Tuning a nanobody against a pyridoxamine 5'-phosphate oxidase family protein

The target is a pyridoxamine 5'-phosphate oxidase family protein from Actinomycetes.

Target sequence: MQDERLTVIDPDECASLLRGSHLGRIALTDGDLPMILPVNFVVDDGDVVFRTSSGSLLAAAVAREPMAFEIDGIEARTRTGWSVLVRGHAQEVTDPAEVVRLEELELVPWAPGDRPHYIRVSAAQTSGRRITVPPVPSEYWG

Starting nanobody, numbered sequentially along the chain: QVQLQESGGGLVQAGGSLRLSCAASGSIFSMTAWGWYRQAPGKQREFVAISTSKREVYAGSVKGRFTISRDNAKNTVYLQMNSLEPEDTAVYYCNVDIFGIDYWGQGTQVTVSA

A model of the two together, with the target as the first chain:
Amino acid sequence: MQDERLTVIDPDECASLLRGSHLGRIALTDGDLPMILPVNFVVDDGDVVFRTSSGSLLAAAVAREPMAFEIDGIEARTRTGWSVLVRGHAQEVTDPAEVVRLEELELVPWAPGDRPHYIRVSAAQTSGRRITVPPVPSEYWG
Amino acid sequence: QVQLQESGGGLVQAGGSLRLSCAASGSIFSMTAWGWYRQAPGKQREFVAISTSKREVYAGSVKGRFTISRDNAKNTVYLQMNSLEPEDTAVYYCNVDIFGIDYWGQGTQVTVSA
Repeated sequence: MQDERLTVIDPDECASLLRGSHLGRIALTDGDLPMILPVNFVVDDGDVVFRTSSGSLLAAAVAREPMAFEIDGIEARTRTGWSVLVRGHAQEVTDPAEVVRLEELELVPWAPGDRPHYIRVSAAQTSGRRITVPPVPSEYWG
Repeated sequence: QVQLQESGGGLVQAGGSLRLSCAASGSIFSMTAWGWYRQAPGKQREFVAISTSKREVYAGSVKGRFTISRDNAKNTVYLQMNSLEPEDTAVYYCNVDIFGIDYWGQGTQVTVSA
């Protein structure tokens, strides 16, 4: 059996990795070119939620455009790492009861400025990949 | 840095029209979006209109009455406001987004009398 260093992360582990992170990257299109912006986020019922003030992120959410969201982690010493990708459609959360509930999740943007708009990316697809340490060959007994 | 200068506010009777302008200067070559927000007394600032390279979006309360447009040669964004109602009375702010960094103008007062 061949040593497999690149493996798929199961859904429960993807969810755990998402909950254990505070910063990710939102990808969207800006005209005919892609754009990626860092955002602080929380996970709510499997969806990614972040805050924004204006600009392309709010416009995309109002228009319910598709977005991708990504987090990753690496360990350079062992050359291992993982990534989680969420793909879905954005929408602004406007229901006051939902906004109050989301405020209780302590989503605090690290960047300065007021960010009153809550954006939800409804997770249509969540996937993860991991690069692991190769096993030590059994003939390494020298 | 980016500086924004709004103009065109004023007093108008209900049913009338106004056109707001916002000129941008400074490090503006990387702009990703222009927008208009407004804040009425005692209320939170609310989104009015945003123009990106891809589309224009509007708040539901102004859709069909307001139009955002831009003149890239003049680095200027406009808000054409038609069929104004007293509920449109607010300070209107211009906004520019450059890679997720927001720049705001000083605001211009719009007052719609009954």

Every structure and binding outcome here is a prediction, with no measurement behind it.

The first trial makes binder changes I50A, S53T, V57N and D97G, and predicted affinity is far lower than for the current lead, the starting design. Binder I50 and V57 originally cover a helical patch of target L58, A59 and V62. Small alanine and polar asparagine may suit that greasy surface poorly, but the variant has no reliable pose to check.

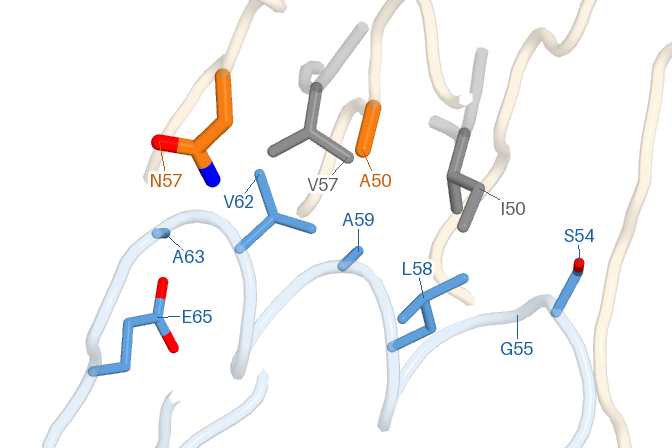
V57N and I50A near target L58, A59 and V62, with old side chains gray, new ones orange and target residues blue. Here and below, any dashes link polar atoms that lie close in one sampled model; a bond that most other predictions lack is treated as absent in the text.

Next come T32D and D97V, together a strongly affinity-reducing change in the model. In the current lead, T32 rests on target M35, and both T32 and D97 hydrogen-bond to target S56. Valine's side chain cannot make such a bond, though an uncertain pose leaves the cause open.

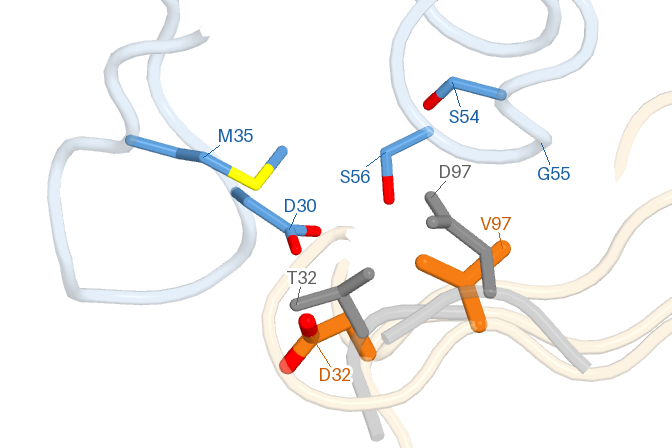
T32D and D97V beside target M35, G55 and S56.

With A33H, Y58L, N95D and G100E, the predicted hold is far looser than the current lead's. Binder A33 sits against target G55 and binder N95 bonds to target S54, while the other two positions contribute little contact. Crowding or added negative charge could be responsible, but no dependable complex emerges.

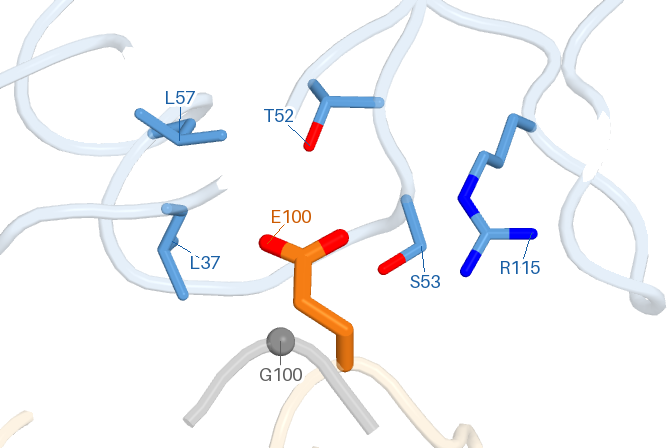
G100E near target L37 and R115.

The bottom line on D97H with D102H is much poorer predicted binding. The binder's aspartates hydrogen-bond to the backbone of target S56 and to target S53, respectively. Bulkier, mostly neutral histidines may not reproduce that arrangement, although their placement is uncertain.

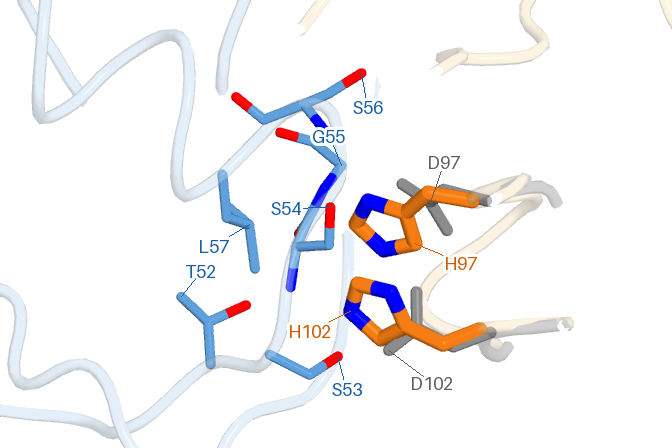
D97H and D102H, overlaid on the earlier pose, beside target S53, G55 and S56.

Carrying I50V, R55K, F99L and G100A, the binder is predicted to bind far worse than the current lead. These mild substitutions alter binder I50, which lies on target L58 and A59, and binder R55, which pairs with target E65. Binder F99 and G100 only graze the target. With no trustworthy new pose, the contacts leave the drop unexplained.

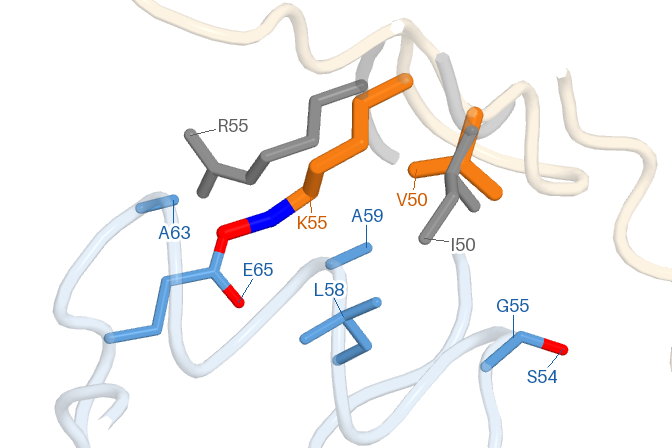
I50V and R55K near target L58, A59 and E65.

For K54S with R55I, predicted affinity is higher than the current lead's. The binder gives up its salt bridges to target E65. Instead, its S54 hydrogen-bonds to the backbone of target G31, its I55 rests on target A59, and its T52 now meets target S56. Exposed salt bridges often add little, so snug, uncharged contacts may be the better bargain. This variant becomes the current lead.

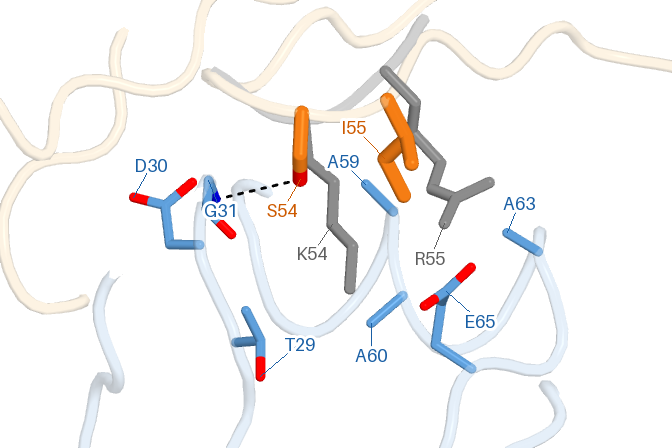
R55I and K54S near target G31, A59 and E65.

I55D with N95H is computed to reduce affinity sharply. Binder D55 replaces a nonpolar contact on target A59 with a negative charge near target E65, which probably repels it. Binder H95 also lacks asparagine's bond to target S54, and binder Y37 loses its contacts, so the blame may be shared.

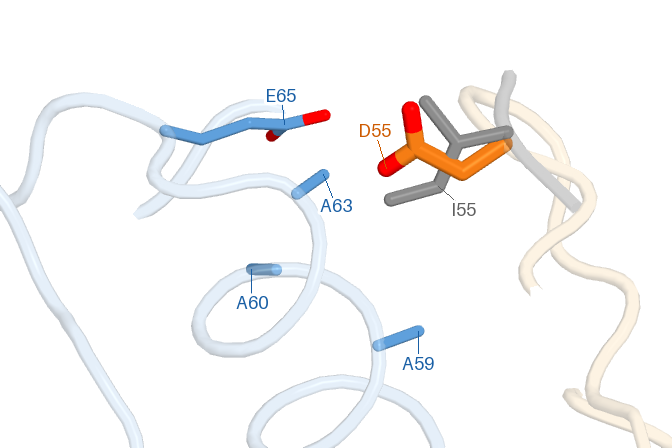
I55D beside target A59, A63 and E65.

With D97E and G100Y, the modelled hold is neither firmer nor looser. The binder's longer E97 hydrogen-bonds to target S54 and S56 and the backbone of target G55 and S56. Its Y100 bonds to target D30 and covers target M35 and L37, where glycine offered little. Binder Y37 loses its contacts, perhaps offsetting the gains, and the current lead stays.

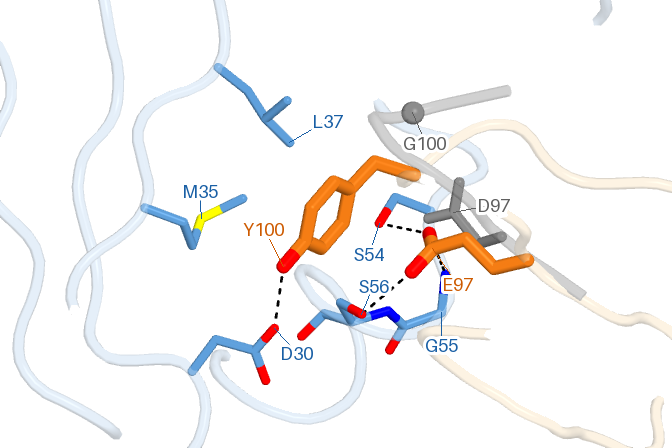
D97E and G100Y among target D30, M35, L37, S54 and S56.

The verdict on S54I, V57T, G100L and D102A is much poorer predicted binding. In the current lead, S54 and D102 bond to target G31 and S53, respectively, while V57 lies on the helix. Removing those polar groups and adding a hydroxyl to a nonpolar contact could both hurt, but the new arrangement is unresolved.

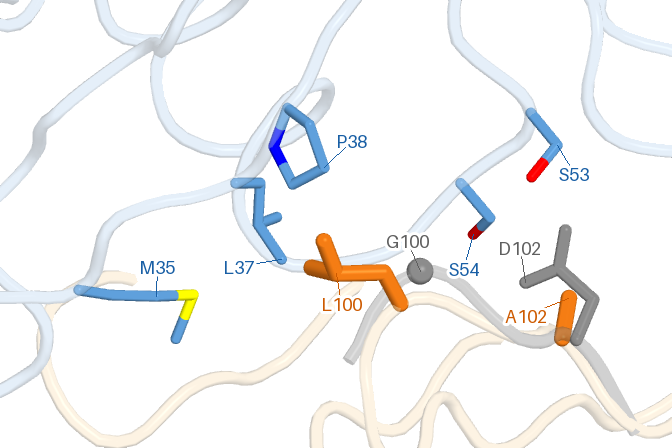
G100L and D102A, overlaid on the earlier pose, near target L37 and S53.

Carrying I50N, S53D, V57L and G100R, the binder is expected to bind far worse. Binder I50 turns polar where it faced target L58 and A59, and binder S53 turns acidic where it bonded to target D30. Both look like chemical mismatches, though no reliable pose confirms either.

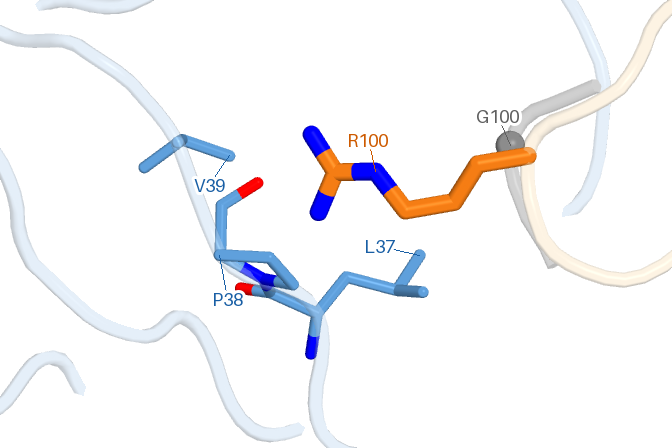
G100R, overlaid on the earlier pose, beside target L37, P38 and V39.

For S53H, V57Y, N95G and D102G, predicted affinity is far lower. The glycines remove binder side chains that bonded to target S54 and S53, and tyrosine may be too large for valine's seat on target A59, V62 and A63. The variant cannot be placed with confidence.

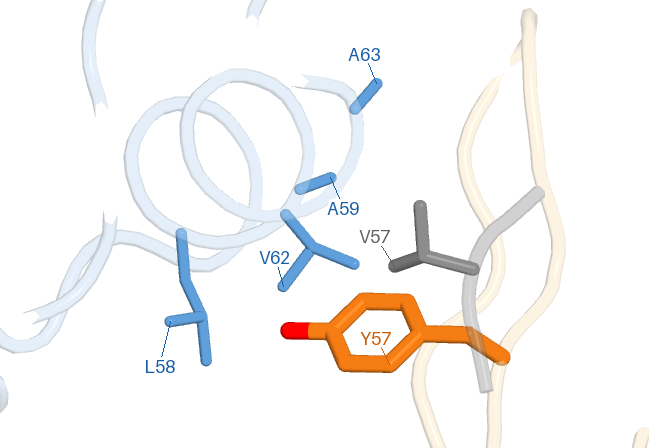
V57Y near target A59, V62 and A63.

Together, T52I and D97E make a strongly affinity-reducing change in the model. Binder T52 previously touched target S56, and the new contacts are uncertain. Because D97E was tolerated alongside G100Y, suspicion falls on the larger, nonpolar isoleucine.

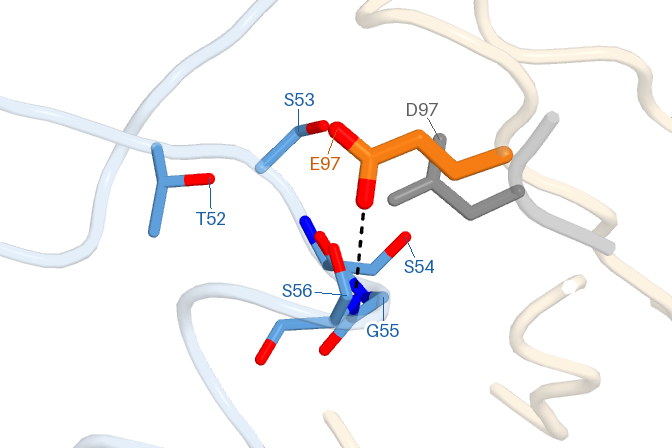
D97E beside target S54, G55 and S56.

With I50L and I55V, the predicted hold is far looser. The binder's isoleucines both lean on target A59, and its I50 also meets target L58. The replacements stay hydrophobic, so shape may matter here, but there is no credible pose to show how.

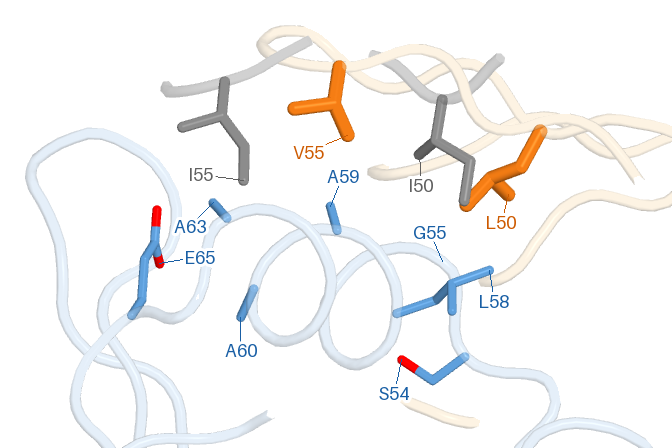
I50L and I55V near target L58, A59 and A63.

The bottom line on F99V with D102L is essentially unaffected predicted binding. Binder position 99 still just brushes target L37, and binder L102 rests against target S53 instead of hydrogen-bonding to it. Binder Y37 swaps target S53 and S54 for target H117. The old bonds appear replaceable, and the current lead stays.

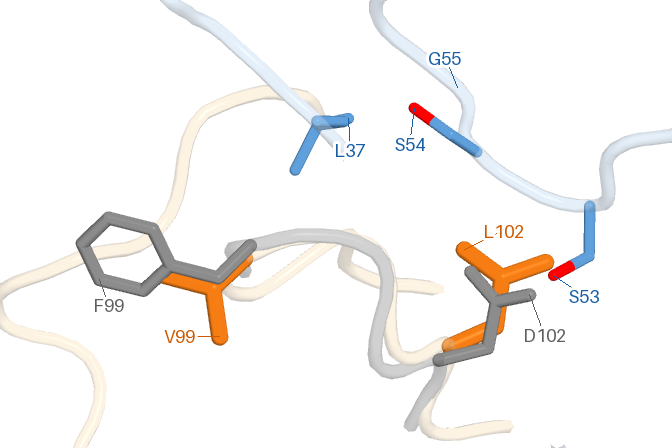
D102L and F99V near target L37 and S53.

Carrying S53N, S54K, I55Y and D97E, the binder is predicted to bind much like the current lead. Its N53 adds packing on target D30, its Y55 spreads across target A59, A63 and E65, and its E97 bonds to target S56. However, binder K54 loses serine's bond to target G31, and binder T52 leaves target S56. Gains and losses may cancel, and the changes are not kept.

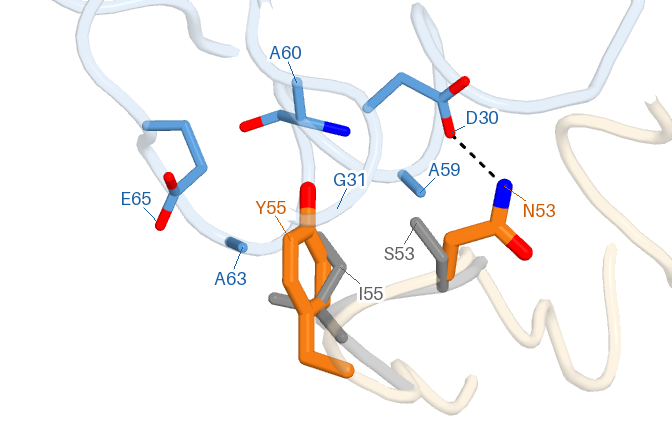
I55Y and S53N near target D30, A59, A63 and E65.

For S53N, I55V, D97E and D102S, predicted affinity is higher. Binder N53 keeps the hydrogen bond to target D30 and adds packing, while binder V55 touches target A63 and E65 as well as A59. Where aspartate only packed, binder E97 bonds to target S54 and S56 and the backbone of target G55 and S56. Backbone NH groups at the start of a helix welcome a carboxylate, and glutamate probably reaches them more easily. Binder S102 scarcely meets target S53, and binder Y37 loses its contacts. No single change can take the credit, and all four pass into the current lead.

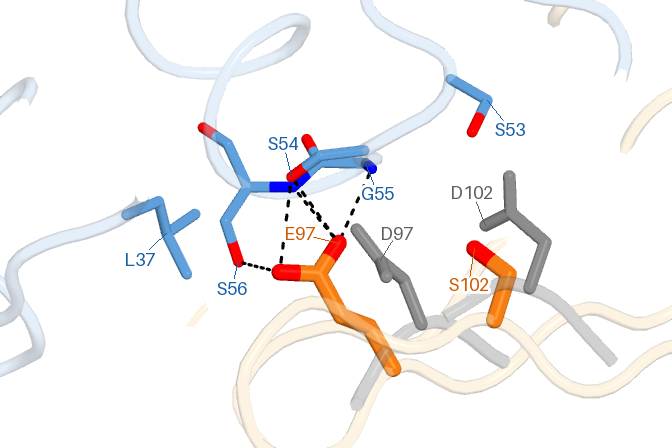
D97E and D102S beside target S53, S54, G55 and S56.

N53Y with V55P is computed to reduce affinity steeply. Binder Y53 still contacts target D30, but binder P55 loses valine's seat on target A59, A63 and E65. Binder S54 also drops its bond to target T29, and binder E97 its bond to target S54. Rigid proline or bulky tyrosine may be shifting the fit.

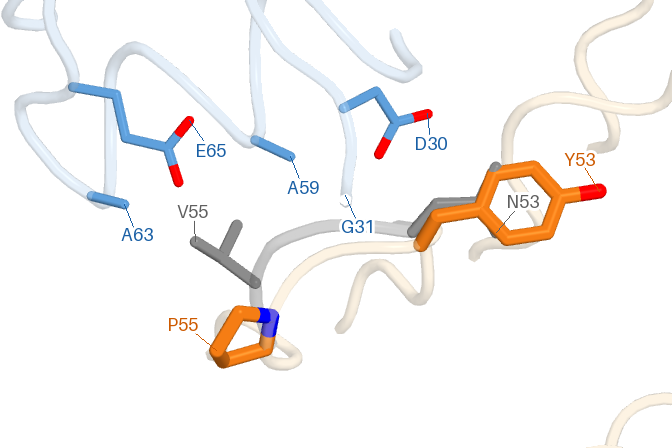
N53Y and V55P near target D30, A59, A63 and E65.

With T32H, A33Q, S54N and G100W, the predicted hold is far looser than the current lead's. Binder W100 spreads over a patch including target L28, M35 and L37, and binder N54 adds bonds to target T29 and E65. Binder H32, however, trades target M35 and S56 for target D30, and binder Q33 puts more bulk against target G55. Those shifts may outweigh the gains, though the contacts alone do not settle it.

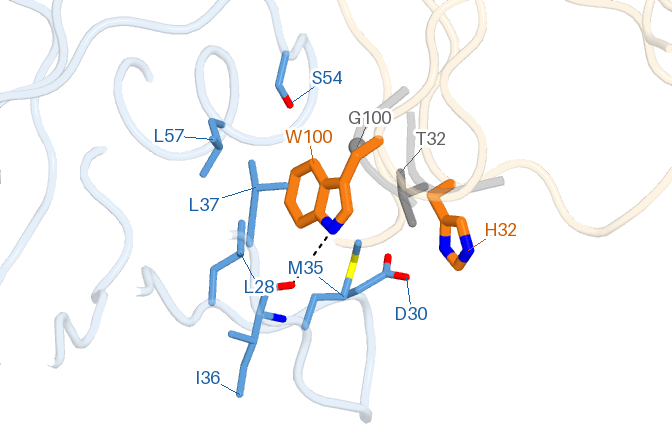
G100W and T32H among target L28, D30, M35 and L37.

The best design overall carries S53N, K54S, R55V, D97E and D102S relative to the start. It is predicted to bind far better than the starting nanobody, with moderate confidence in the modelled interface.

Final sequence: QVQLQESGGGLVQAGGSLRLSCAASGSIFSMTAWGWYRQAPGKQREFVAISTNSVEVYAGSVKGRFTISRDNAKNTVYLQMNSLEPEDTAVYYCNVEIFGISYWGQGTQVTVSA

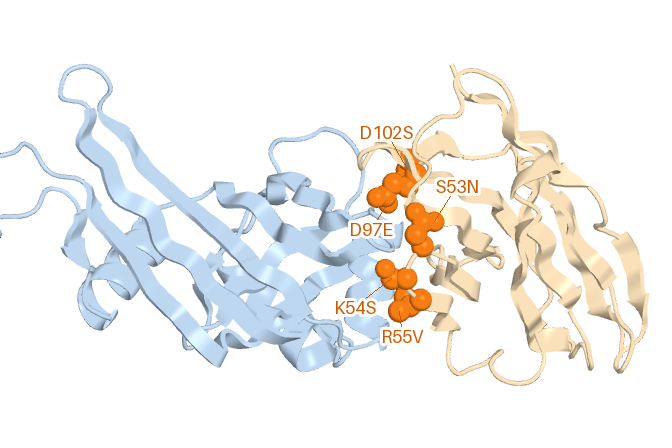
The final complex, target pale blue and binder pale orange, with side chains that differ from the start as orange spheres.

The predictions favor a binder that covers the target helix around L58, A59, V62 and A63 with hydrophobic side chains, here binder F47, I50, V55 and V57. At the target's T29 to G31 stretch, they favor compact, neutral hydrogen-bonding residues, binder N53 and S54. At the start of the helix, they favor binder E97 reaching toward target S54, G55 and S56, supported by the binder's small T32 and A33. Binder positions 99, 100 and 102 seem more forgiving, and salt bridges to target E65 appear unnecessary.

The predictions argue against acids facing target D30 or E65, proline at binder position 55, and bulk at binder positions 32 and 33. Every variant that replaces binder I50, V57 or N95 also fares far worse in the model. Since all these changes come in combinations, each warning is an inference rather than an isolated effect.